# A nanobody interface on a Bacteroidales GxxExxY protein

The surface this nanobody covers on its target, a GxxExxY protein from Bacteroidales, spans short strands, their connecting loops and the end of a helix. It offers nonpolar side chains, charged groups and exposed backbone.

Target sequence: MPLNEEYVQIGYDIIASAFEVRNSIGRGLREKFYEGALAYEISQKGYEVKRQVLIPAIYKGVVVEEAYKADIVVDNRVIIEVKAVGQMKENECRQLLTYLKLSDYRLGYLINFGAKLFKPGKVSETMPYKNGIYRFVNNI

Starting nanobody (VHH) sequence: EVQLVESGGGLVQAGESLRLSCAASGSDVSISVAGWYRQPPGKQREGVAAITRGGRTSYAESVKGRFAISKANAKNTVYLQMNSLRPEDTAVYYCKVHDLNGSYWGQGTQVTVSS

Predicted complex (target, then binder):
Amino acid sequence: MPLNEEYVQIGYDIIASAFEVRNSIGRGLREKFYEGALAYEISQKGYEVKRQVLIPAIYKGVVVEEAYKADIVVDNRVIIEVKAVGQMKENECRQLLTYLKLSDYRLGYLINFGAKLFKPGKVSETMPYKNGIYRFVNNI
Amino acid sequence: EVQLVESGGGLVQAGESLRLSCAASGSDVSISVAGWYRQPPGKQREGVAAITRGGRTSYAESVKGRFAISKANAKNTVYLQMNSLRPEDTAVYYCKVHDLNGSYWGQGTQVTVSS
Repeated sequence: MPLNEEYVQIGYDIIASAFEVRNSIGRGLREKFYEGALAYEISQKGYEVKRQVLIPAIYKGVVVEEAYKADIVVDNRVIIEVKAVGQMKENECRQLLTYLKLSDYRLGYLINFGAKLFKPGKVSETMPYKNGIYRFVNNI
Repeated sequence: EVQLVESGGGLVQAGESLRLSCAASGSDVSISVAGWYRQPPGKQREGVAAITRGGRTSYAESVKGRFAISKANAKNTVYLQMNSLRPEDTAVYYCKVHDLNGSYWGQGTQVTVSS
């Protein structure tokens, strides 16, 4: 099913918040600084924001308690992973989509504040990811 | 404070069915992931069935095809439908529920299956 208007609005506001952080502080800081700044900007738009959220998964009748720790969860709907690296690796991108599927979250963002090009990119098989913002959708 | 209350256990004959319920009450809880576990006499607690926020399910091999986990989000209740029960299904059954704030165990309900 396609994402409804609520998801679209949250996605727009996440991207706007990421731009505010990048425009205010630029590159070169530690990942945790960007995570905190991004969480702040998103919360200022009126969303409930949680950081470092343990998200369980299921396997053969067992709940796996610490299957994934999300950097940021917005309104219990959208997962954000924050990076501050020069080049992202393929497994990092695959990992986010896998976690969306395991947790039944529909929307996730991978945001690299270390990227030279800080704008939305397209998820593709071509590595390395050069842009700073990638949107992942789990169509469920 | 979140409290879980299991119900629906009891004594049944092999081949019969039971349906367990686990109702969450207290503050506003939004069930994300839930599971049923069981502890057979003299054995360690083992996983039986689990369900995600979106309704995907998984099962232990020993119960697959016989048991079905479900939930009613509006009632904050998790269910376990147990069909074709066998004596080896005899155990205390526990539910465990997760939300974004943590996890919670129920008190347990006894299921006894006679041959």

All structures and binding outcomes here are computed, and none has been checked by experiment. Numbering is sequential along each chain and follows no antibody scheme. Every substitution is in the binder, and each mutant is compared with the baseline, the best design up to that point.

Initially, the binder's framework hydrogen bonds to the backbone of target Lys60, Gly61 and Val63. Its CDR2 loop covers target Ile58 and Asp104, while CDR1 and CDR3 meet over target Pro56 and Val63.

## CDR2 and the target's Asp104 region

Changing arginine 53 to glutamate and tyrosine 59 to lysine is predicted to weaken binding. Binder Arg53 hydrogen bonds to the backbone of target Asn76 and lies against target Asp104 and Tyr105, whereas binder Tyr59 only grazes the target. The mutant cannot be placed reliably, perhaps because glutamate brings a negative charge beside that aspartate.

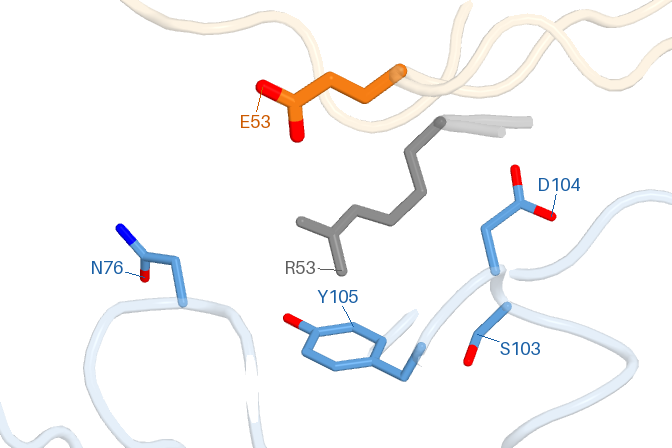
Arginine 53 to glutamate near target Asn76, Asp104 and Tyr105, with the old side chain gray, the new one orange and target residues blue. Only one of the repeated predictions is pictured each time, with dashes for its possible hydrogen bonds; the description keeps to bonds found in a majority of the models.

The next mutant combines threonine 52 to glutamine, glycine 55 to proline and leucine 100 to aspartate, and predicted binding is improved. Threonine contacted target Ile58 and Asp104, but the longer glutamine also hydrogen bonds to the backbone of target Pro56 and Leu102. The proline rests on target Ile140, and the aspartate replaces packing on target Lys50 and Asn76 with a hydrogen bond to the latter. These gains may together outweigh the lost salt bridge between binder Arg56 and target Asp104. All three substitutions enter the baseline.

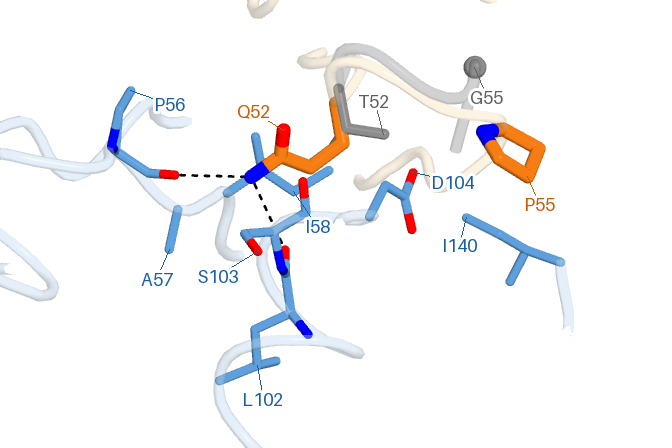
Threonine 52 to glutamine and glycine 55 to proline, with target Pro56, Ile58, Leu102, Asp104 and Ile140.

## The target strands around Ile58 and Gly61

With alanine 50 to isoleucine, glycine 54 to aspartate and serine 58 to glutamate, the binder is predicted to bind far worse. In the baseline, binder Ala50 and Ser58 sit against target Ile58 and Gly61, and the backbone of binder Gly54 hydrogen bonds to target Asp104. No dependable arrangement emerges, suggesting little room at one or more of these sites.

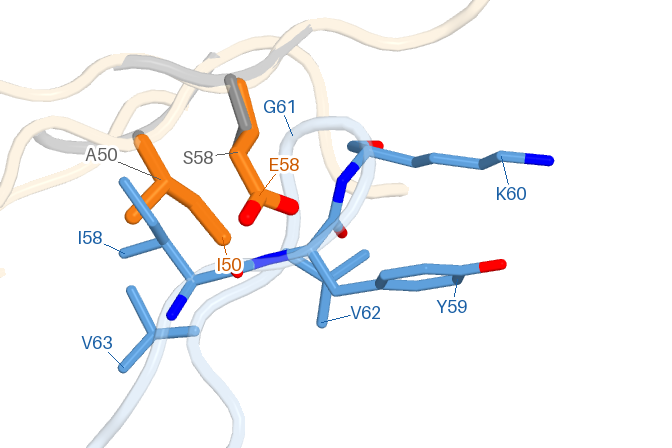
Serine 58 to glutamate and alanine 50 to isoleucine, laid onto the earlier design's pose beside target Ile58 through Val63.

Alanine 50 to valine, glycine 54 to serine and proline 55 to tryptophan are likewise predicted to be very damaging. The binding geometry is uncertain. Branched valine might crowd target Ile58, serine might disturb the loop at target Asp104, or tryptophan might not fit beside target Ile140.

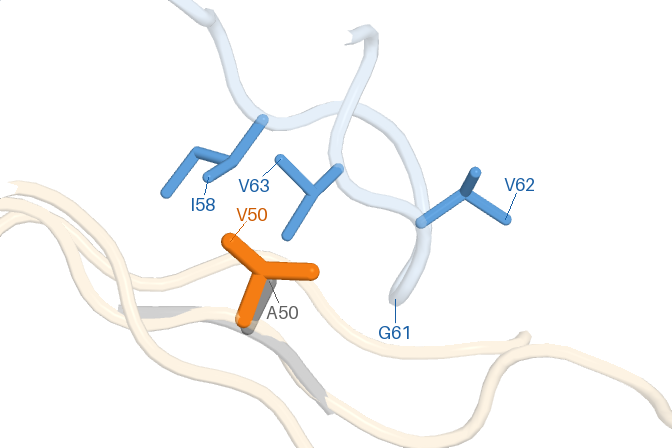
Alanine 50 to valine, laid onto the earlier design's pose near target Ile58, Gly61 and Val63.

Predicted binding is essentially unchanged by serine 58 to glycine with histidine 98 to tryptophan, so the baseline stands. Glycine gives up serine's hydrogen bonds to the backbone of target Lys60 and Gly61, but the backbone of binder Tyr59 takes them over. Tryptophan covers target Pro56 and Val63 as histidine did, and packs against target Glu65 without histidine's hydrogen bond. Gains and losses may cancel.

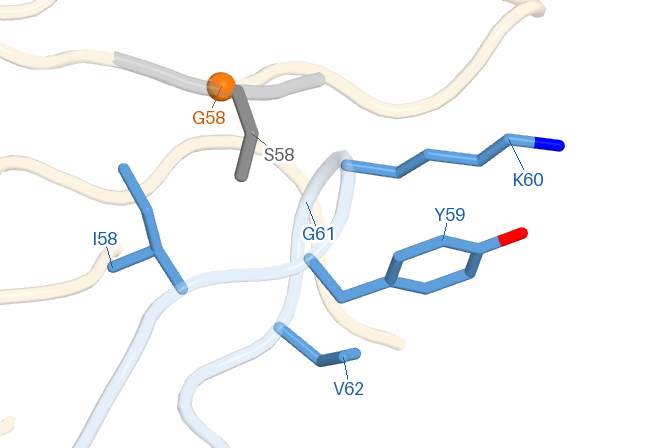
Serine 58 to glycine beside target Ile58, Lys60 and Gly61.

A mutant carrying arginine 56 to alanine, serine 58 to asparagine and tyrosine 59 to lysine is predicted to bind much worse. Alanine removes a long side chain lying along target Leu102 and Asp104, and asparagine adds bulk near target Gly61. Either could matter, but the model gives no trustworthy complex to inspect.

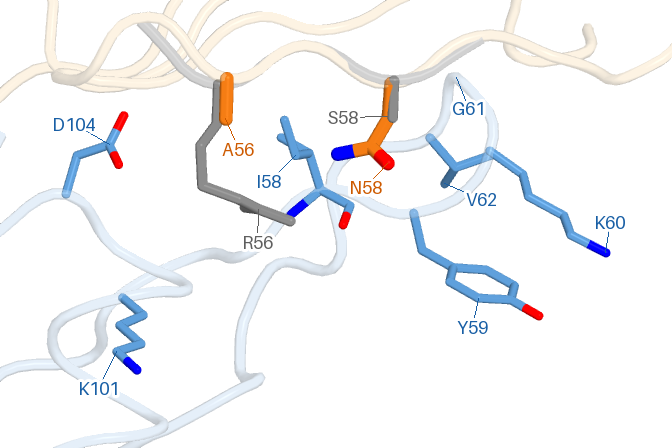
Serine 58 to asparagine and arginine 56 to alanine, laid onto the earlier design's pose near target Ile58, Gly61, Lys101 and Asp104.

Together, glutamine 52 to isoleucine, serine 58 to leucine and aspartate 100 to glycine are predicted to diminish binding sharply. Each removes a hydrogen-bonding side chain, facing target Pro56 and Leu102, Lys60 and Gly61, and Asn76, respectively. That combined loss may explain why no convincing placement is found.

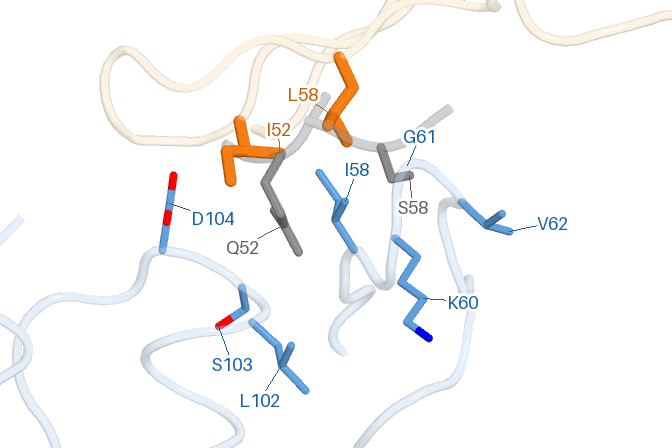
Glutamine 52 to isoleucine and serine 58 to leucine, with target Ile58, Gly61, Leu102 and Asp104.

## The CDR loops over target Pro56, Val63 and Asp104

Predicted binding is greatly reduced by glycine 54 to glutamate, histidine 98 to phenylalanine and aspartate 100 to glycine. The glutamate keeps the backbone hydrogen bond to target Asp104, although it brings a like charge nearby. Phenylalanine retains target Pro56 but loses Val63 and Glu65, and the new glycine lets go of target Asn76. Binder Gln52 also loses its bond to target Pro56, so the damage appears widespread.

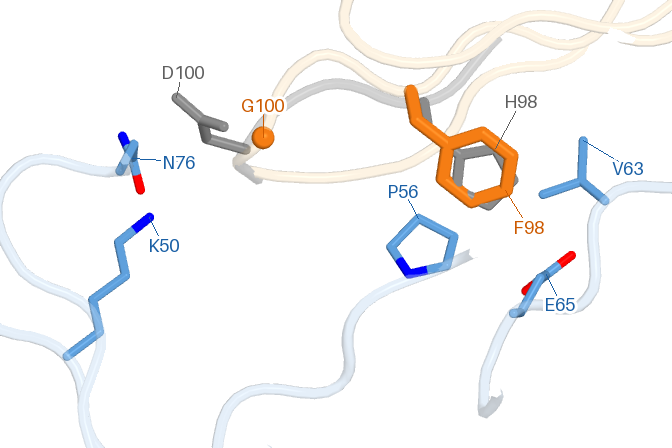
Histidine 98 to phenylalanine and aspartate 100 to glycine, with target Lys50, Pro56, Val63, Glu65 and Asn76.

Pairing glycine 54 to isoleucine with tyrosine 59 to glutamate is predicted to weaken binding severely. The complex is not modelled with confidence. Glycine permits backbone angles that other residues resist, which may matter where CDR2 turns against target Asp104, though losing the tyrosine could also contribute.

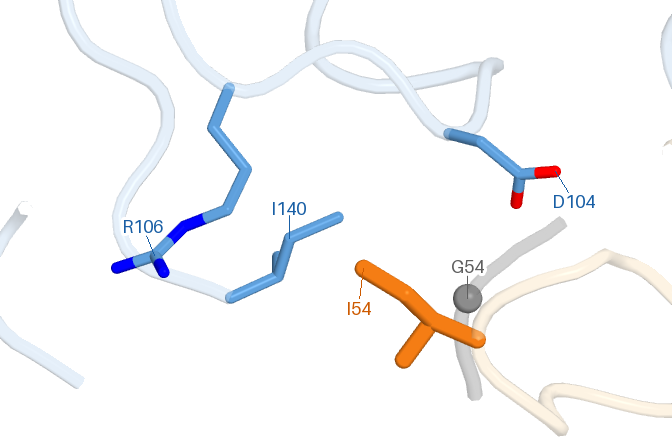
Glycine 54 to isoleucine near target Asp104, Arg106 and Ile140.

Alanine 34 to valine with histidine 98 to tryptophan is predicted to strengthen binding, and this mutant becomes the baseline. Here tryptophan both packs on target Pro56, Val63 and Glu65 and hydrogen bonds to Glu65, plausibly through its ring NH. Binder Ile31 gains contact with target Asn76, and binder Asp100 gains a backbone hydrogen bond to target Lys50. The valine makes no lasting contact, but may help indirectly, since the earlier tryptophan mutant brought no gain.

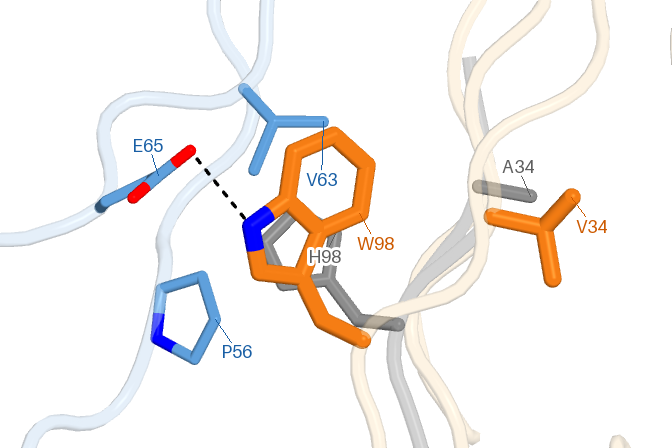
Histidine 98 to tryptophan and alanine 34 to valine, with target Pro56, Val63 and Glu65.

Valine 29 to isoleucine, serine 58 to glycine and asparagine 101 to glutamine are jointly predicted to boost binding, and all are carried forward. The backbone of binder Tyr59 again pairs with target Lys60 and Gly61 in place of the serine. The isoleucine stays off the interface, and the glutamine loses asparagine's hydrogen bond to target Lys50. These contacts do not clearly explain the gain.

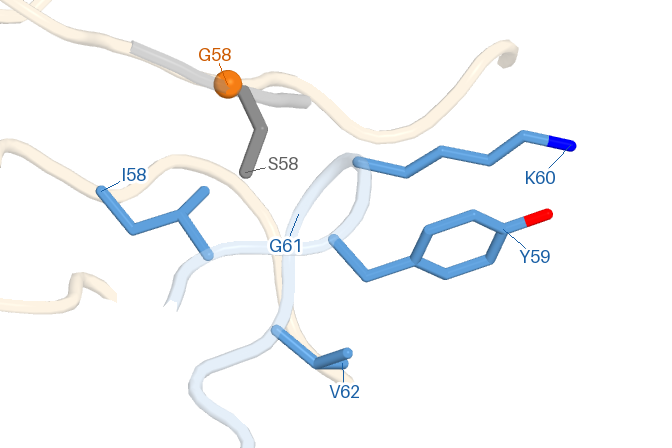
Serine 58 to glycine against target Ile58 through Val62.

Introducing valine 33 to phenylalanine, glycine 54 to leucine and tyrosine 59 to arginine is predicted to be highly damaging. Binder Val33 sits on target Pro56 and Val63, where a ring may be too large. The other substitutions alter residues that bond to the target through their backbones, and with no reliable structure the effects cannot be separated.

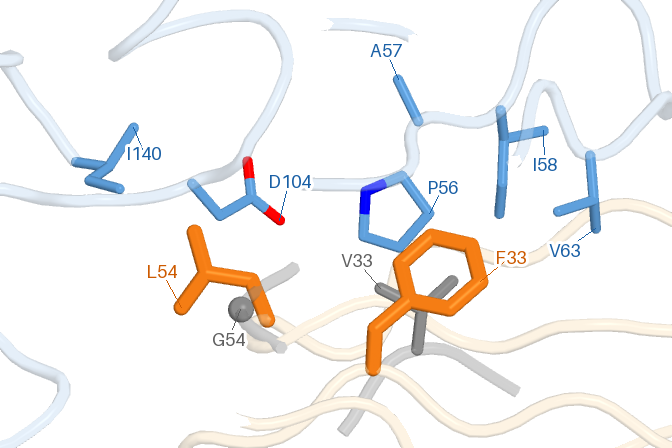
Valine 33 to phenylalanine and glycine 54 to leucine, with target Pro56, Val63, Asp104 and Ile140.

Glutamine 52 to arginine plus glycine 54 to isoleucine leaves predicted binding far weaker. Although arginine might seem suited to target Asp104, it may not reproduce glutamine's fit between target Pro56 and Leu102. The loss of glycine could equally account for the unresolved binding mode.

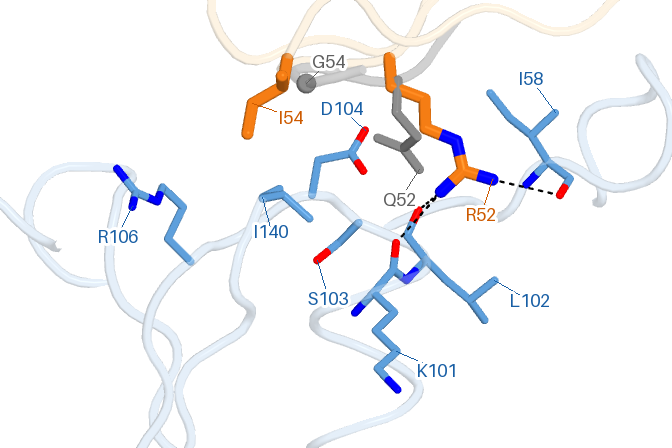
Glutamine 52 to arginine and glycine 54 to isoleucine, near target Ile58, Leu102, Asp104 and Ile140.

## The polar patch around target Asn76

The mutant with valine 33 to threonine, arginine 56 to serine and aspartate 100 to methionine is predicted to bind worse. Threonine preserves valine's contacts, while serine hydrogen bonds to target Asp104 but leaves target Leu102. Methionine spreads over target Glu48, Lys50, Val73 and Asn76, sacrificing aspartate's salt bridge to Lys50 and hydrogen bond to Asn76. Those bonds may be worth more than added packing, even though aspartate lies near the like-charged target Glu48.

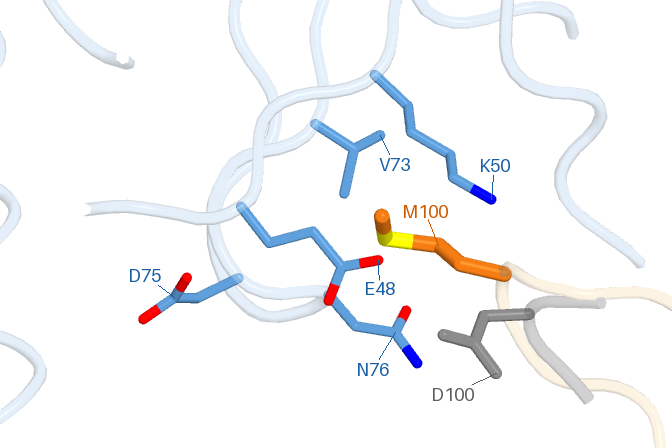
Aspartate 100 to methionine among target Glu48, Lys50, Val73 and Asn76.

Combining isoleucine 51 to lysine, arginine 53 to glutamate and tyrosine 59 to methionine is predicted to reduce binding drastically. Binder Arg53's hydrogen bonds to target Asn76 and Tyr105 are at stake, and glutamate again coincides with an uncertain complex. Binder Ile51 only brushes target Ile58, so lysine there might act through the nanobody's own fold.

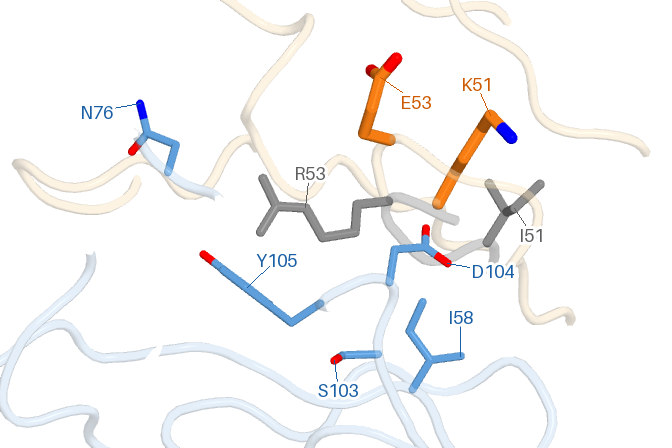
Arginine 53 to glutamate and isoleucine 51 to lysine, with target Ile58, Asn76, Asp104 and Tyr105.

Arginine 53 to tryptophan with aspartate 100 to tyrosine is predicted to bind much worse. Both rings find contacts, and the tryptophan hydrogen bonds to the backbone of target Ser103 and Asp104. However, the old hydrogen bonds to target Asn76 and Tyr105 and the salt bridge to target Lys50 disappear, as does binder Gln52's bond to target Pro56. Aromatic packing appears to compensate poorly here.

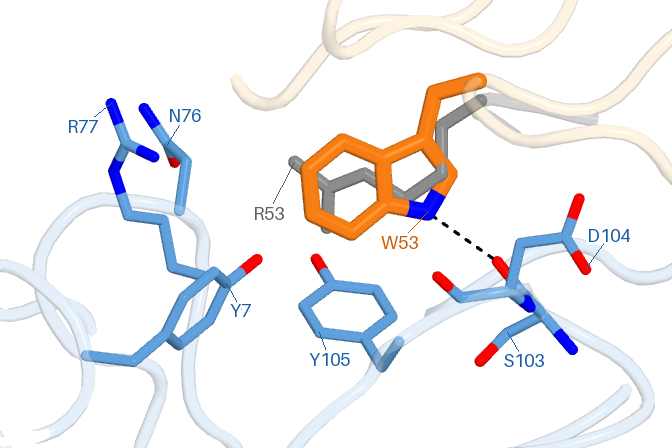
Arginine 53 to tryptophan beside target Asn76, Ser103, Asp104 and Tyr105.

Predicted binding is also strongly reduced by arginine 53 to leucine with glycine 54 to leucine. The mutant has no well-defined position on the target. Leucine cannot supply arginine's side-chain hydrogen bonds, and a second leucine may strain the turn at target Asp104.

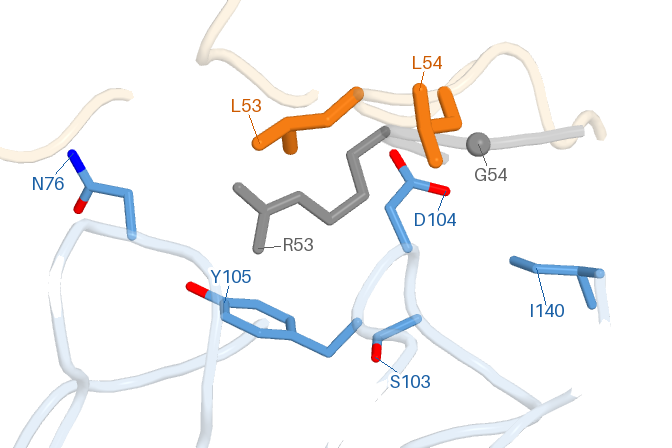
Arginine 53 to leucine and glycine 54 to leucine, near target Asn76, Asp104, Tyr105 and Ile140.

## What the target asks of a binder

The best design carries Ile29, Val34, Gln52, Pro55, Gly58, Trp98, Asp100 and Gln101. It is predicted to bind far better than the starting nanobody, with a confidently modelled interface.

Final sequence: EVQLVESGGGLVQAGESLRLSCAASGSDISISVVGWYRQPPGKQREGVAAIQRGPRTGYAESVKGRFAISKANAKNTVYLQMNSLRPEDTAVYYCKVWDDQGSYWGQGTQVTVSS

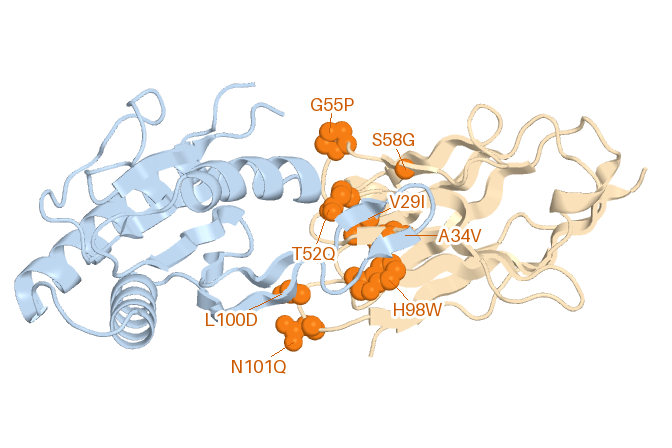
The final complex, with the target pale blue, the binder pale orange and side chains that differ from the start as orange spheres.

Because substitutions were made in groups, preferences at single positions remain inferences. The predictions favor compact nonpolar packing from binder Val33 and Ala50 on target Pro56, Val63 and Ile58, and a hydrogen-bonding ring such as Trp98 beside target Glu65, which also forms a salt bridge with binder Lys96. Around the target's Gly61 loop they favor a very small residue at binder position 58, with binder Tyr37, Val48 and Tyr59 bonding to the target backbone.

Elsewhere they favor polar side chains: binder Gln52 bridging target Pro56 and Leu102, Arg53 reaching target Asn76 and Tyr105, Arg56 lying along target Leu102, and Asp100 pairing with target Lys50 and Asn76. They disfavor added bulk at binder positions 50 and 58, and trading polar bonds for hydrophobic contact at 52, 53 or 100. Binder Gly54 and Tyr59 are best kept, since every mutant that replaces either is predicted to bind worse.